User: The target is the pyruvate dehydrogenase complex repressor from Gammaproteobacteria.

Target sequence: MAYSKIRQPKLSDVIEQQLEFLILEGTLRPGEKLPPERELAKQFDVSRPSLREAIQRLEAKGLLLRRQGGGTFVQSSLWQSFSDPAGGAALRPS

Starting minibinder: SLRRLRRRAQRVLRRVARKYLRKYGGRRVSPEVLEEIVNEFLRELRKIGAPEEFIESILQLFNMALASGKRYSIARIRIMAAYRLHDFIKKLAQ

Co-folded model of the target and the binder:
Amino acid sequence: MAYSKIRQPKLSDVIEQQLEFLILEGTLRPGEKLPPERELAKQFDVSRPSLREAIQRLEAKGLLLRRQGGGTFVQSSLWQSFSDPAGGAALRPS
Amino acid sequence: SLRRLRRRAQRVLRRVARKYLRKYGGRRVSPEVLEEIVNEFLRELRKIGAPEEFIESILQLFNMALASGKRYSIARIRIMAAYRLHDFIKKLAQ
């Protein structure tokens, strides 16, 4: 087989990857409220369905959560688990 | 097994992070140091037989970090890697 179609990632995967990165590296902080879906889709220049799919996947991964009363927030409890003070406090240096 | 992989990978991440935490403390490290740390993560993960898919997920995340031009603390670098391990294990347990 000489050539095949170059595979492209789905838009929702790219959005998920970007938001995940921003959460993990700290630009989006624990407890922070994301902009409304329409506004965020405009900022990323993406369709709302693709953004919605990415947000749903990030919620399933435990990085985002929806609160009663509306809004999507960066999950603080799971983040706290991963940010256990390996670098900040009580981890014993060995 | 999945449990054995998780346990062994967690030990690698903690050991490598502890080594560099002793050297750099809470300081944000240069891209050159980040690359050094990631390469050590990958070497040690390969030694324990980590699947190539997991190796690639670690690479993908840290390539984004290197491209960002930002400096990160050792604690942040460990959190980023630990999350990818958590996510990978969760995906396989499906």

Advisor: All the structures and changes in binding discussed here are predicted, not measured.

User: The first variant makes A65M and K90R in the binder. A65 rests against target F21, and K90 hydrogen-bonds to the backbone of target A60. Does the pair favour or disfavour binding?

Advisor: It is predicted to do neither, so the starting design remains the running best. M65 still meets F21, while R90 lies against target K61, close to a like charge. The binder shifts, and the contacts it gains may offset those it loses.

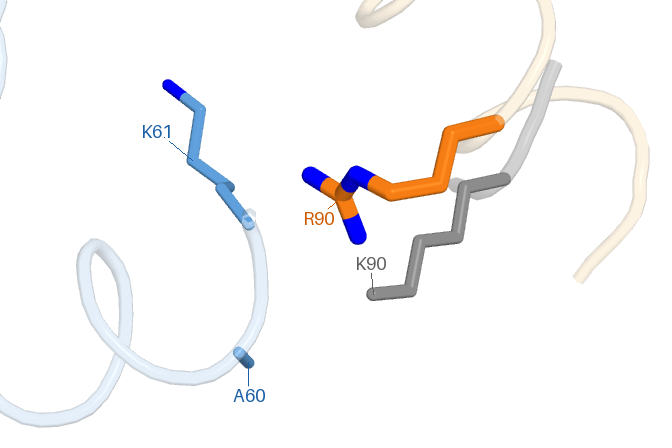
K90R is shown near target A60 and K61, with the old side chain gray, the new one orange and target residues blue. The close-ups each come from a single predicted structure, whose polar contacts are dashed; the text counts only contacts that most of the models share.

User: Binder R76 hydrogen-bonds to the backbone of target L24 and leans on E25. Is binding lost with R76Q?

Advisor: Yes, predicted binding declines. The variant cannot be placed reliably on the target. Glutamine is shorter and neutral, so it may miss the backbone bond and the attraction to acidic E25.

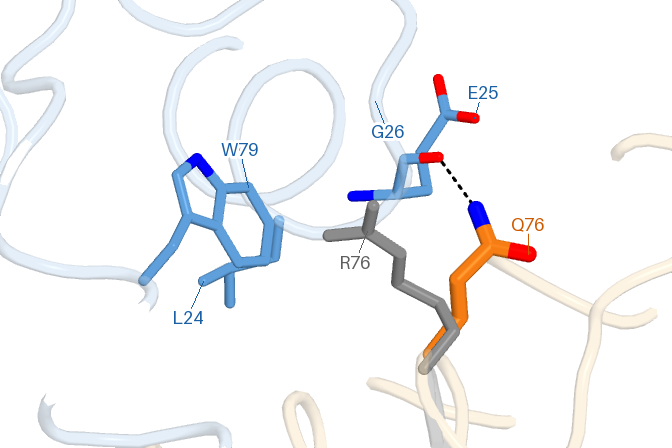
R76Q is shown with target L24, E25, G26 and W79.

User: Binder A75, in helix 4, has no lasting contact with the target. Would A75N hurt how the binder sticks?

Advisor: No, it is actually predicted to help, and A75N enters the running best. Asparagine makes no lasting contact either, so the interface does not explain the gain.

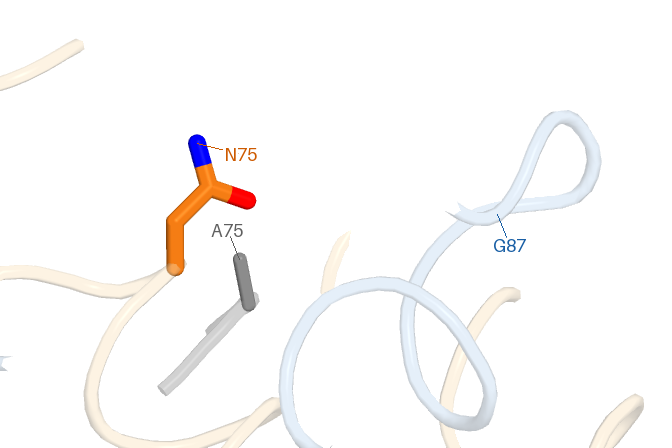
A75N is shown with target G87.

User: R76F replaces the arginine that meets target L24 and E25. Comment on whether it favours binding.

Advisor: It strongly disfavours predicted binding. No dependable bound arrangement emerges. A phenyl ring has neither a hydrogen-bond donor nor a positive charge, which probably makes it a poor partner for a backbone carbonyl beside a glutamate.

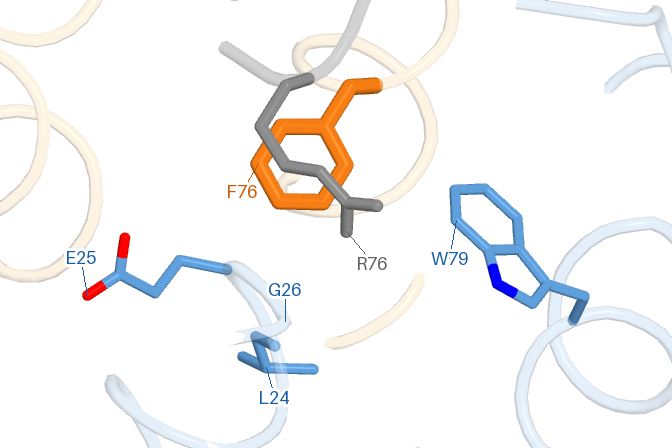
R76F is shown with target L24, E25, G26 and W79.

User: Binder Y83 nestles among target L24, L63, L78 and F82. Does Y83R cost binding?

Advisor: Yes, predicted binding falls sharply. Arginine reaches the same residues and hydrogen-bonds to the backbone of target K61, but binder helix 3 loses contacts with target Q17 and L24. Burying a charge in this hydrophobic pocket likely costs more than the bond returns.

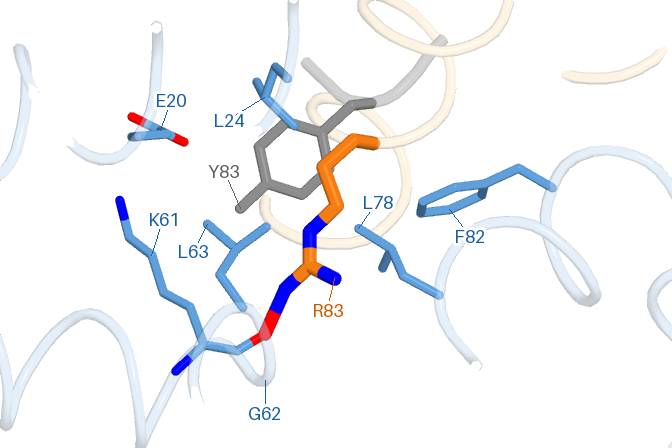
Y83R is shown with target L24, K61, L63, L78 and F82.

User: Binder M64 touches target Q17 and F21, while R76 engages L24 and E25. Would M64L with R76K hurt?

Advisor: Yes, the pair is predicted to hurt. K76 keeps arginine's contacts and L64 keeps F21, but binder positions 60 and 64 both lose Q17. Shorter reach may be responsible, though this variant cannot separate the substitutions.

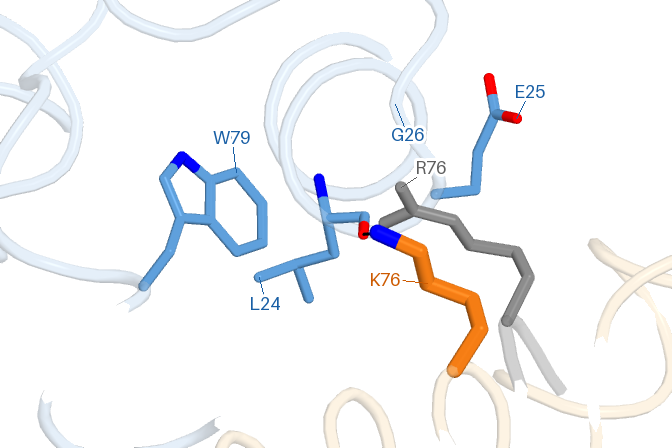
R76K is shown with target L24, E25, G26 and W79.

User: Binder M80 lies against target L24 and E25, and K90 now only grazes target A60 and K61. How does M80S with K90R affect binding?

Advisor: The prediction is much weaker binding. S80 retains only L24, and R90 meets K61. Small, polar serine may leave a gap that methionine fills, although K90R could contribute.

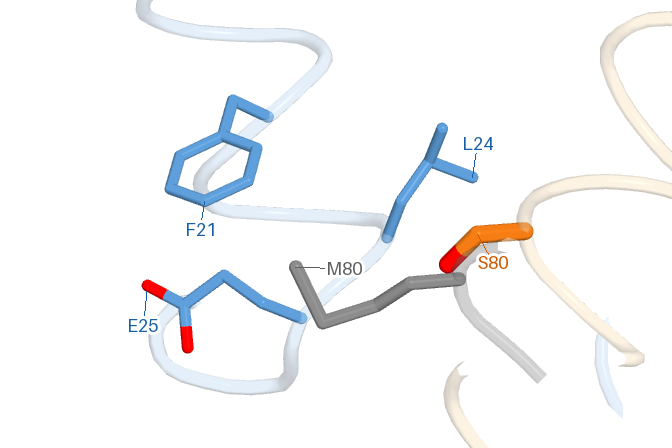
M80S is shown with target F21, L24 and E25.

User: Binder R78 skims target S83, and I79 contacts target W79, F82 and S83. Is binding lost with R78H and I79K?

Advisor: No, a large gain is predicted, and both join the running best. Binder H78 and A17 settle against target P85, while K79 keeps only W79. Histidine's ring may suit the proline, and lysine's long, charged side chain may suit tryptophan's aromatic face, but neither can be credited alone.

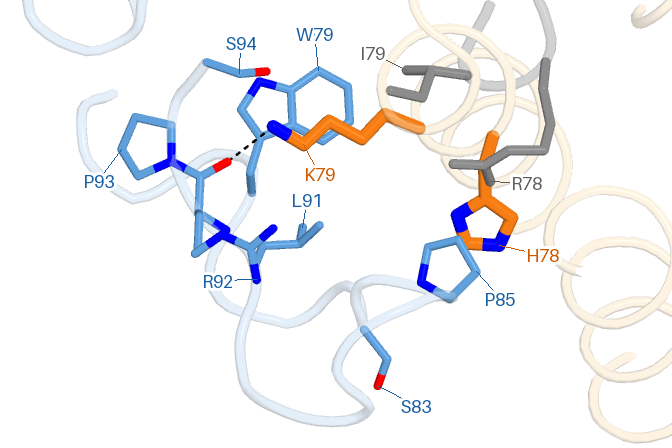
R78H and I79K are shown with target W79, S83 and P85.

User: Binder R76 still holds the target's L24 backbone and E25. Would R76K alone weaken binding?

Advisor: Yes, it is expected to. Lysine preserves both contacts, yet hydrogen bonds from binder Q60 to target Q17 and from binder Y72 to E25 disappear. Charge alone seems insufficient; arginine's longer reach and broad tip may position the binder better.

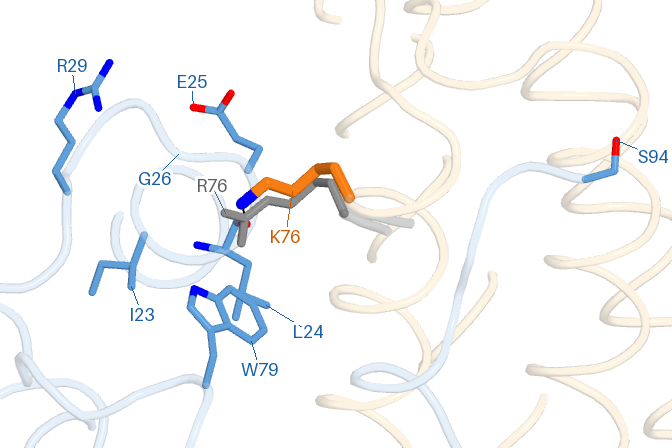
R76K is shown with target I23, L24, E25, G26 and W79.

User: Binder K79 rests on target W79, and M80 on target L24 and E25. Do K79Q and M80R together favour or disfavour binding?

Advisor: They heavily disfavour it in the prediction. The binder's placement is too uncertain to assign contacts. One possibility is that arginine's charge sits badly against hydrophobic L24, but losing the lysine may also matter.

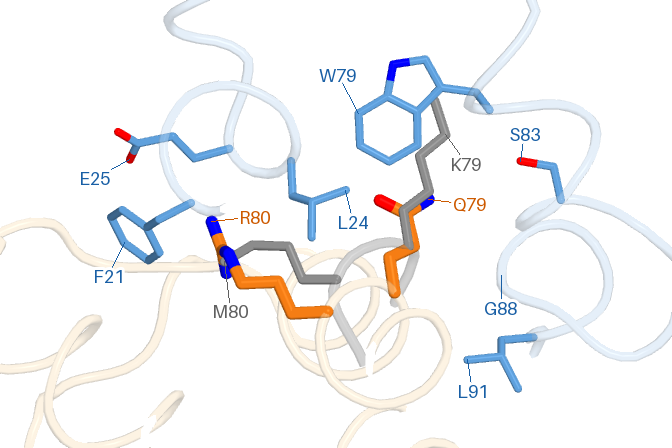
K79Q and M80R are shown with target F21, L24, E25 and W79.

User: Binder R14 brushes target S83 and P85, and A65 sits against target F21. Does binding drop with R14K and A65L?

Advisor: Yes, computed binding drops steeply. K14 only grazes target A86 and L91, while L65 stays on F21. The binder moves, taking its A17 and H78 off P85. Both variants that enlarge A65 shift the binder, which suggests limited room there, though neither isolates that substitution.

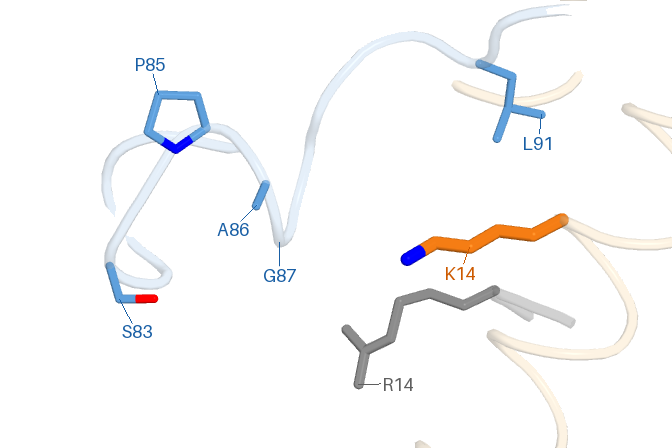
R14K is shown with target S83, P85, A86 and L91.

User: Binder R76 meets target L24 and E25, and Y83 fills the hydrophobic pocket, now including target W79. Would R76W with Y83L hurt?

Advisor: Yes, it is predicted to hurt badly, leaving no trustworthy bound structure. Tryptophan probably cannot reproduce arginine's polar interactions, and leucine may underfill the pocket.

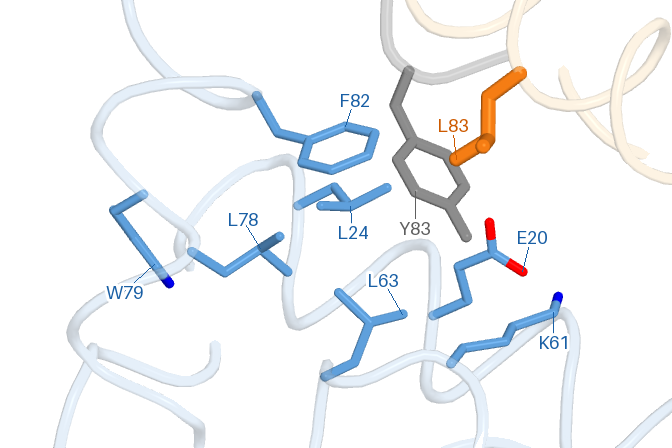
Y83L is shown with target L24, L63, L78, W79 and F82.

User: Binder M64 contacts target Q17 and F21, and H78 contacts target P85. Comment on M64E with H78F.

Advisor: The pair is predicted to disfavour binding greatly. E64 hydrogen-bonds to Q17 and still touches F21, and F78 stays on P85, but binder Q60 loses its bond to Q17. A carboxylate beside the F21 ring may be costly, although the larger ring at 78 could share the blame.

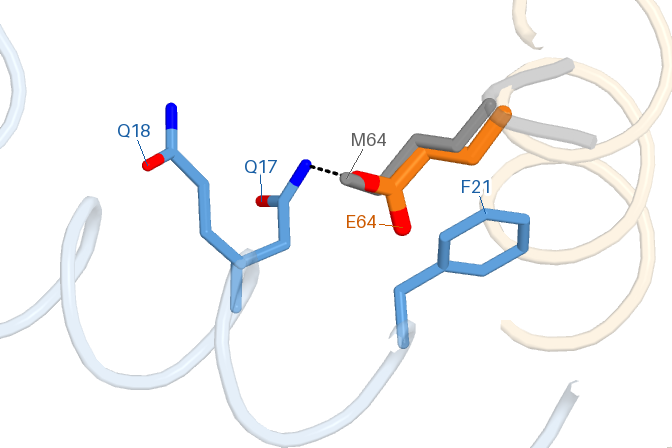
M64E is shown with target Q17, Q18 and F21.

User: Binder R18 touches target P85 and hydrogen-bonds to its backbone, while D87 sits near the like charge of target E20. Is binding lost with R18V and D87W?

Advisor: No, predicted binding improves, and the running best takes both. V18 lies against P85, joined by binder R14, and W87 rests on target K61. Relief of repulsion from E20 and a nonpolar fit around the proline are both plausible reasons.

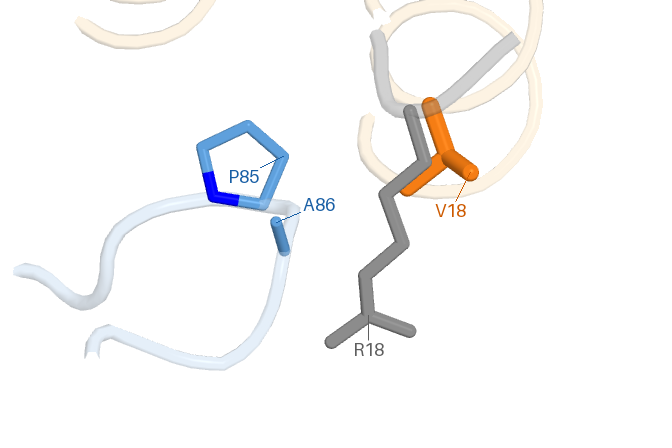
R18V is shown with target P85 and A86.

User: Binder A82 sits against target F82. Would A82E hurt how the binder sticks?

Advisor: Yes, it is predicted to hurt. Glutamate hardly reaches the ring, and binder L21 loses target P85. This nonpolar spot probably accommodates a larger, charged side chain poorly.

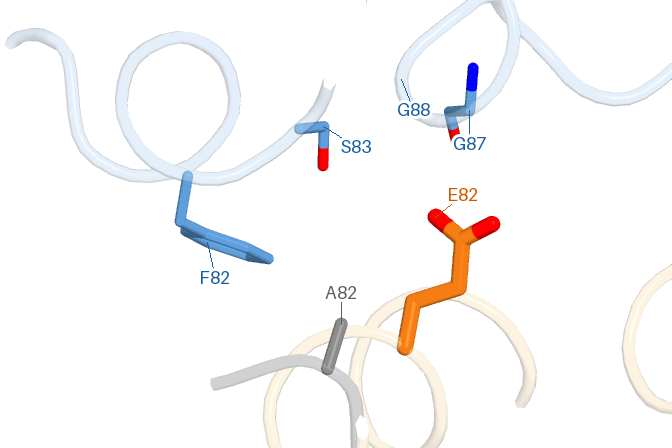
A82E is shown with target F82, S83, G87 and G88.

User: Binder loop residue Y72 touches and hydrogen-bonds to target E25, and A82 meets target F82. Does Y72N with A82F favour or disfavour binding?

Advisor: It strongly disfavours modelled binding. N72 scarcely reaches E25, while the new phenylalanine contacts target F82, D84 and G87. The binder shifts, and its R14, A17 and V18 leave target P85. Added bulk may displace helix 1, and the lost tyrosine bond may add to the cost.

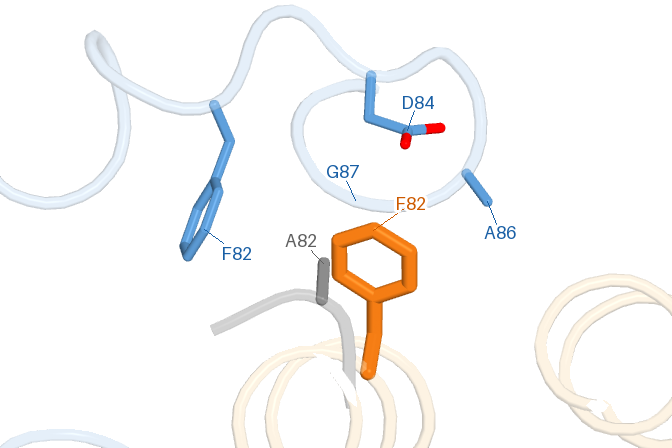
A82F is shown with target F82, D84, A86 and G87.

User: Binder R14 lies on target P85, and K79 on target W79. Does binding suffer with R14I and K79L?

Advisor: Yes, a large loss is predicted. L79 contacts target W79, F82 and S83, but I14 only skims P85, and binder V18 and L21 lose it. The weakened hold on the proline seems to outweigh leucine's broader contact.

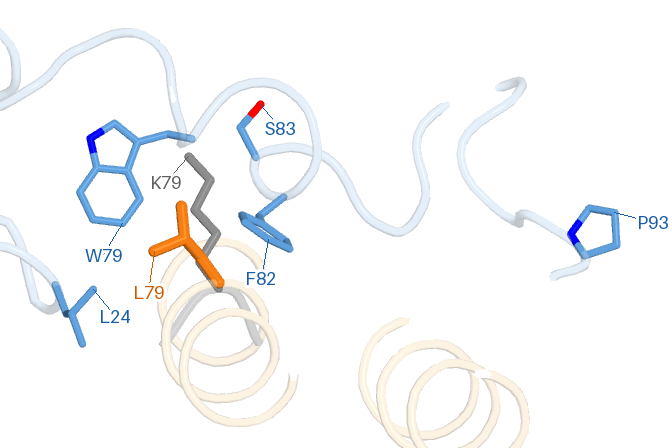
K79L is shown with target W79, F82 and S83.

User: Binder L61 touches target L24, and R84 forms a salt bridge with target E20. Would L61D with R84I hurt?

Advisor: Yes, it is expected to hurt severely. D61 puts a negative charge near E20, and I84 makes no consistent contact. Together they likely turn attraction to E20 into repulsion while giving up a hydrophobic contact.

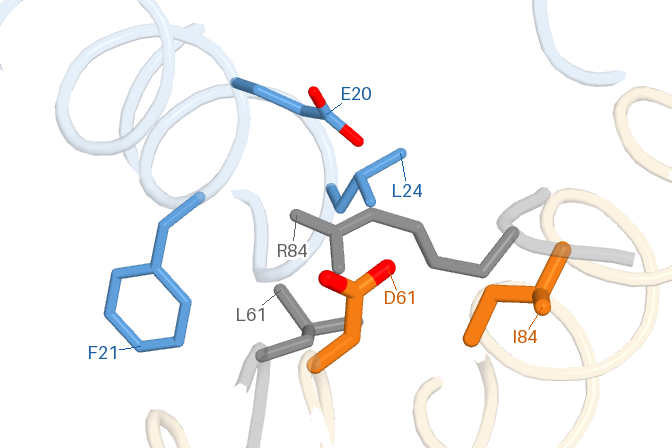
L61D and R84I are shown with target E20, F21 and L24.

User: Which design is best overall, and what does this target want from a binder?

Advisor: The best carries R18V, A75N, R78H, I79K and D87W. It is predicted to bind far better than the start, with a confidently modelled interface.

Final sequence: SLRRLRRRAQRVLRRVAVKYLRKYGGRRVSPEVLEEIVNEFLRELRKIGAPEEFIESILQLFNMALASGKRYSINRIHKMAAYRLHWFIKKLAQ

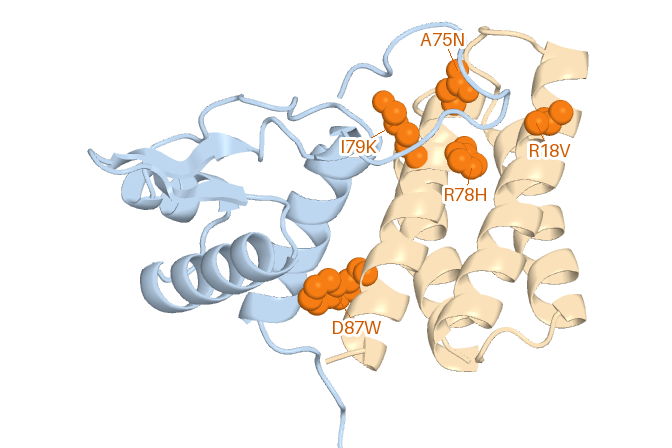
The final complex shows the target in pale blue and the binder in pale orange, with side chains that differ from the start as orange spheres.

The predictions favour a hydrophobic centre on binder helix 4: aromatic Y83 among target L24, L63, L78, W79 and F82, long M80 over L24, and small A82 beside F82. On helix 3, nonpolar L61 covers target L24, while M64 and A65 cover F21. Binder R14, A17, V18, L21 and H78 gather around target P85.

Around that centre, they favour specific polar partners. Arginine at binder 76, bonding to the target's L24 backbone, outperforms every replacement tried. Binder K70 and Y72 engage target E25, and R84 pairs with target E20. Lysine meets tryptophan twice, with binder K79 on target W79 and binder W87 on target K61. Binder N75 helps for reasons the contacts do not reveal.

The predictions argue against charges at binder 82 and 83. Less certainly, because the evidence comes from paired substitutions, they discourage acids near target E20 or F21, serine or arginine at binder 80, and bulk that moves helix 1 off target P85.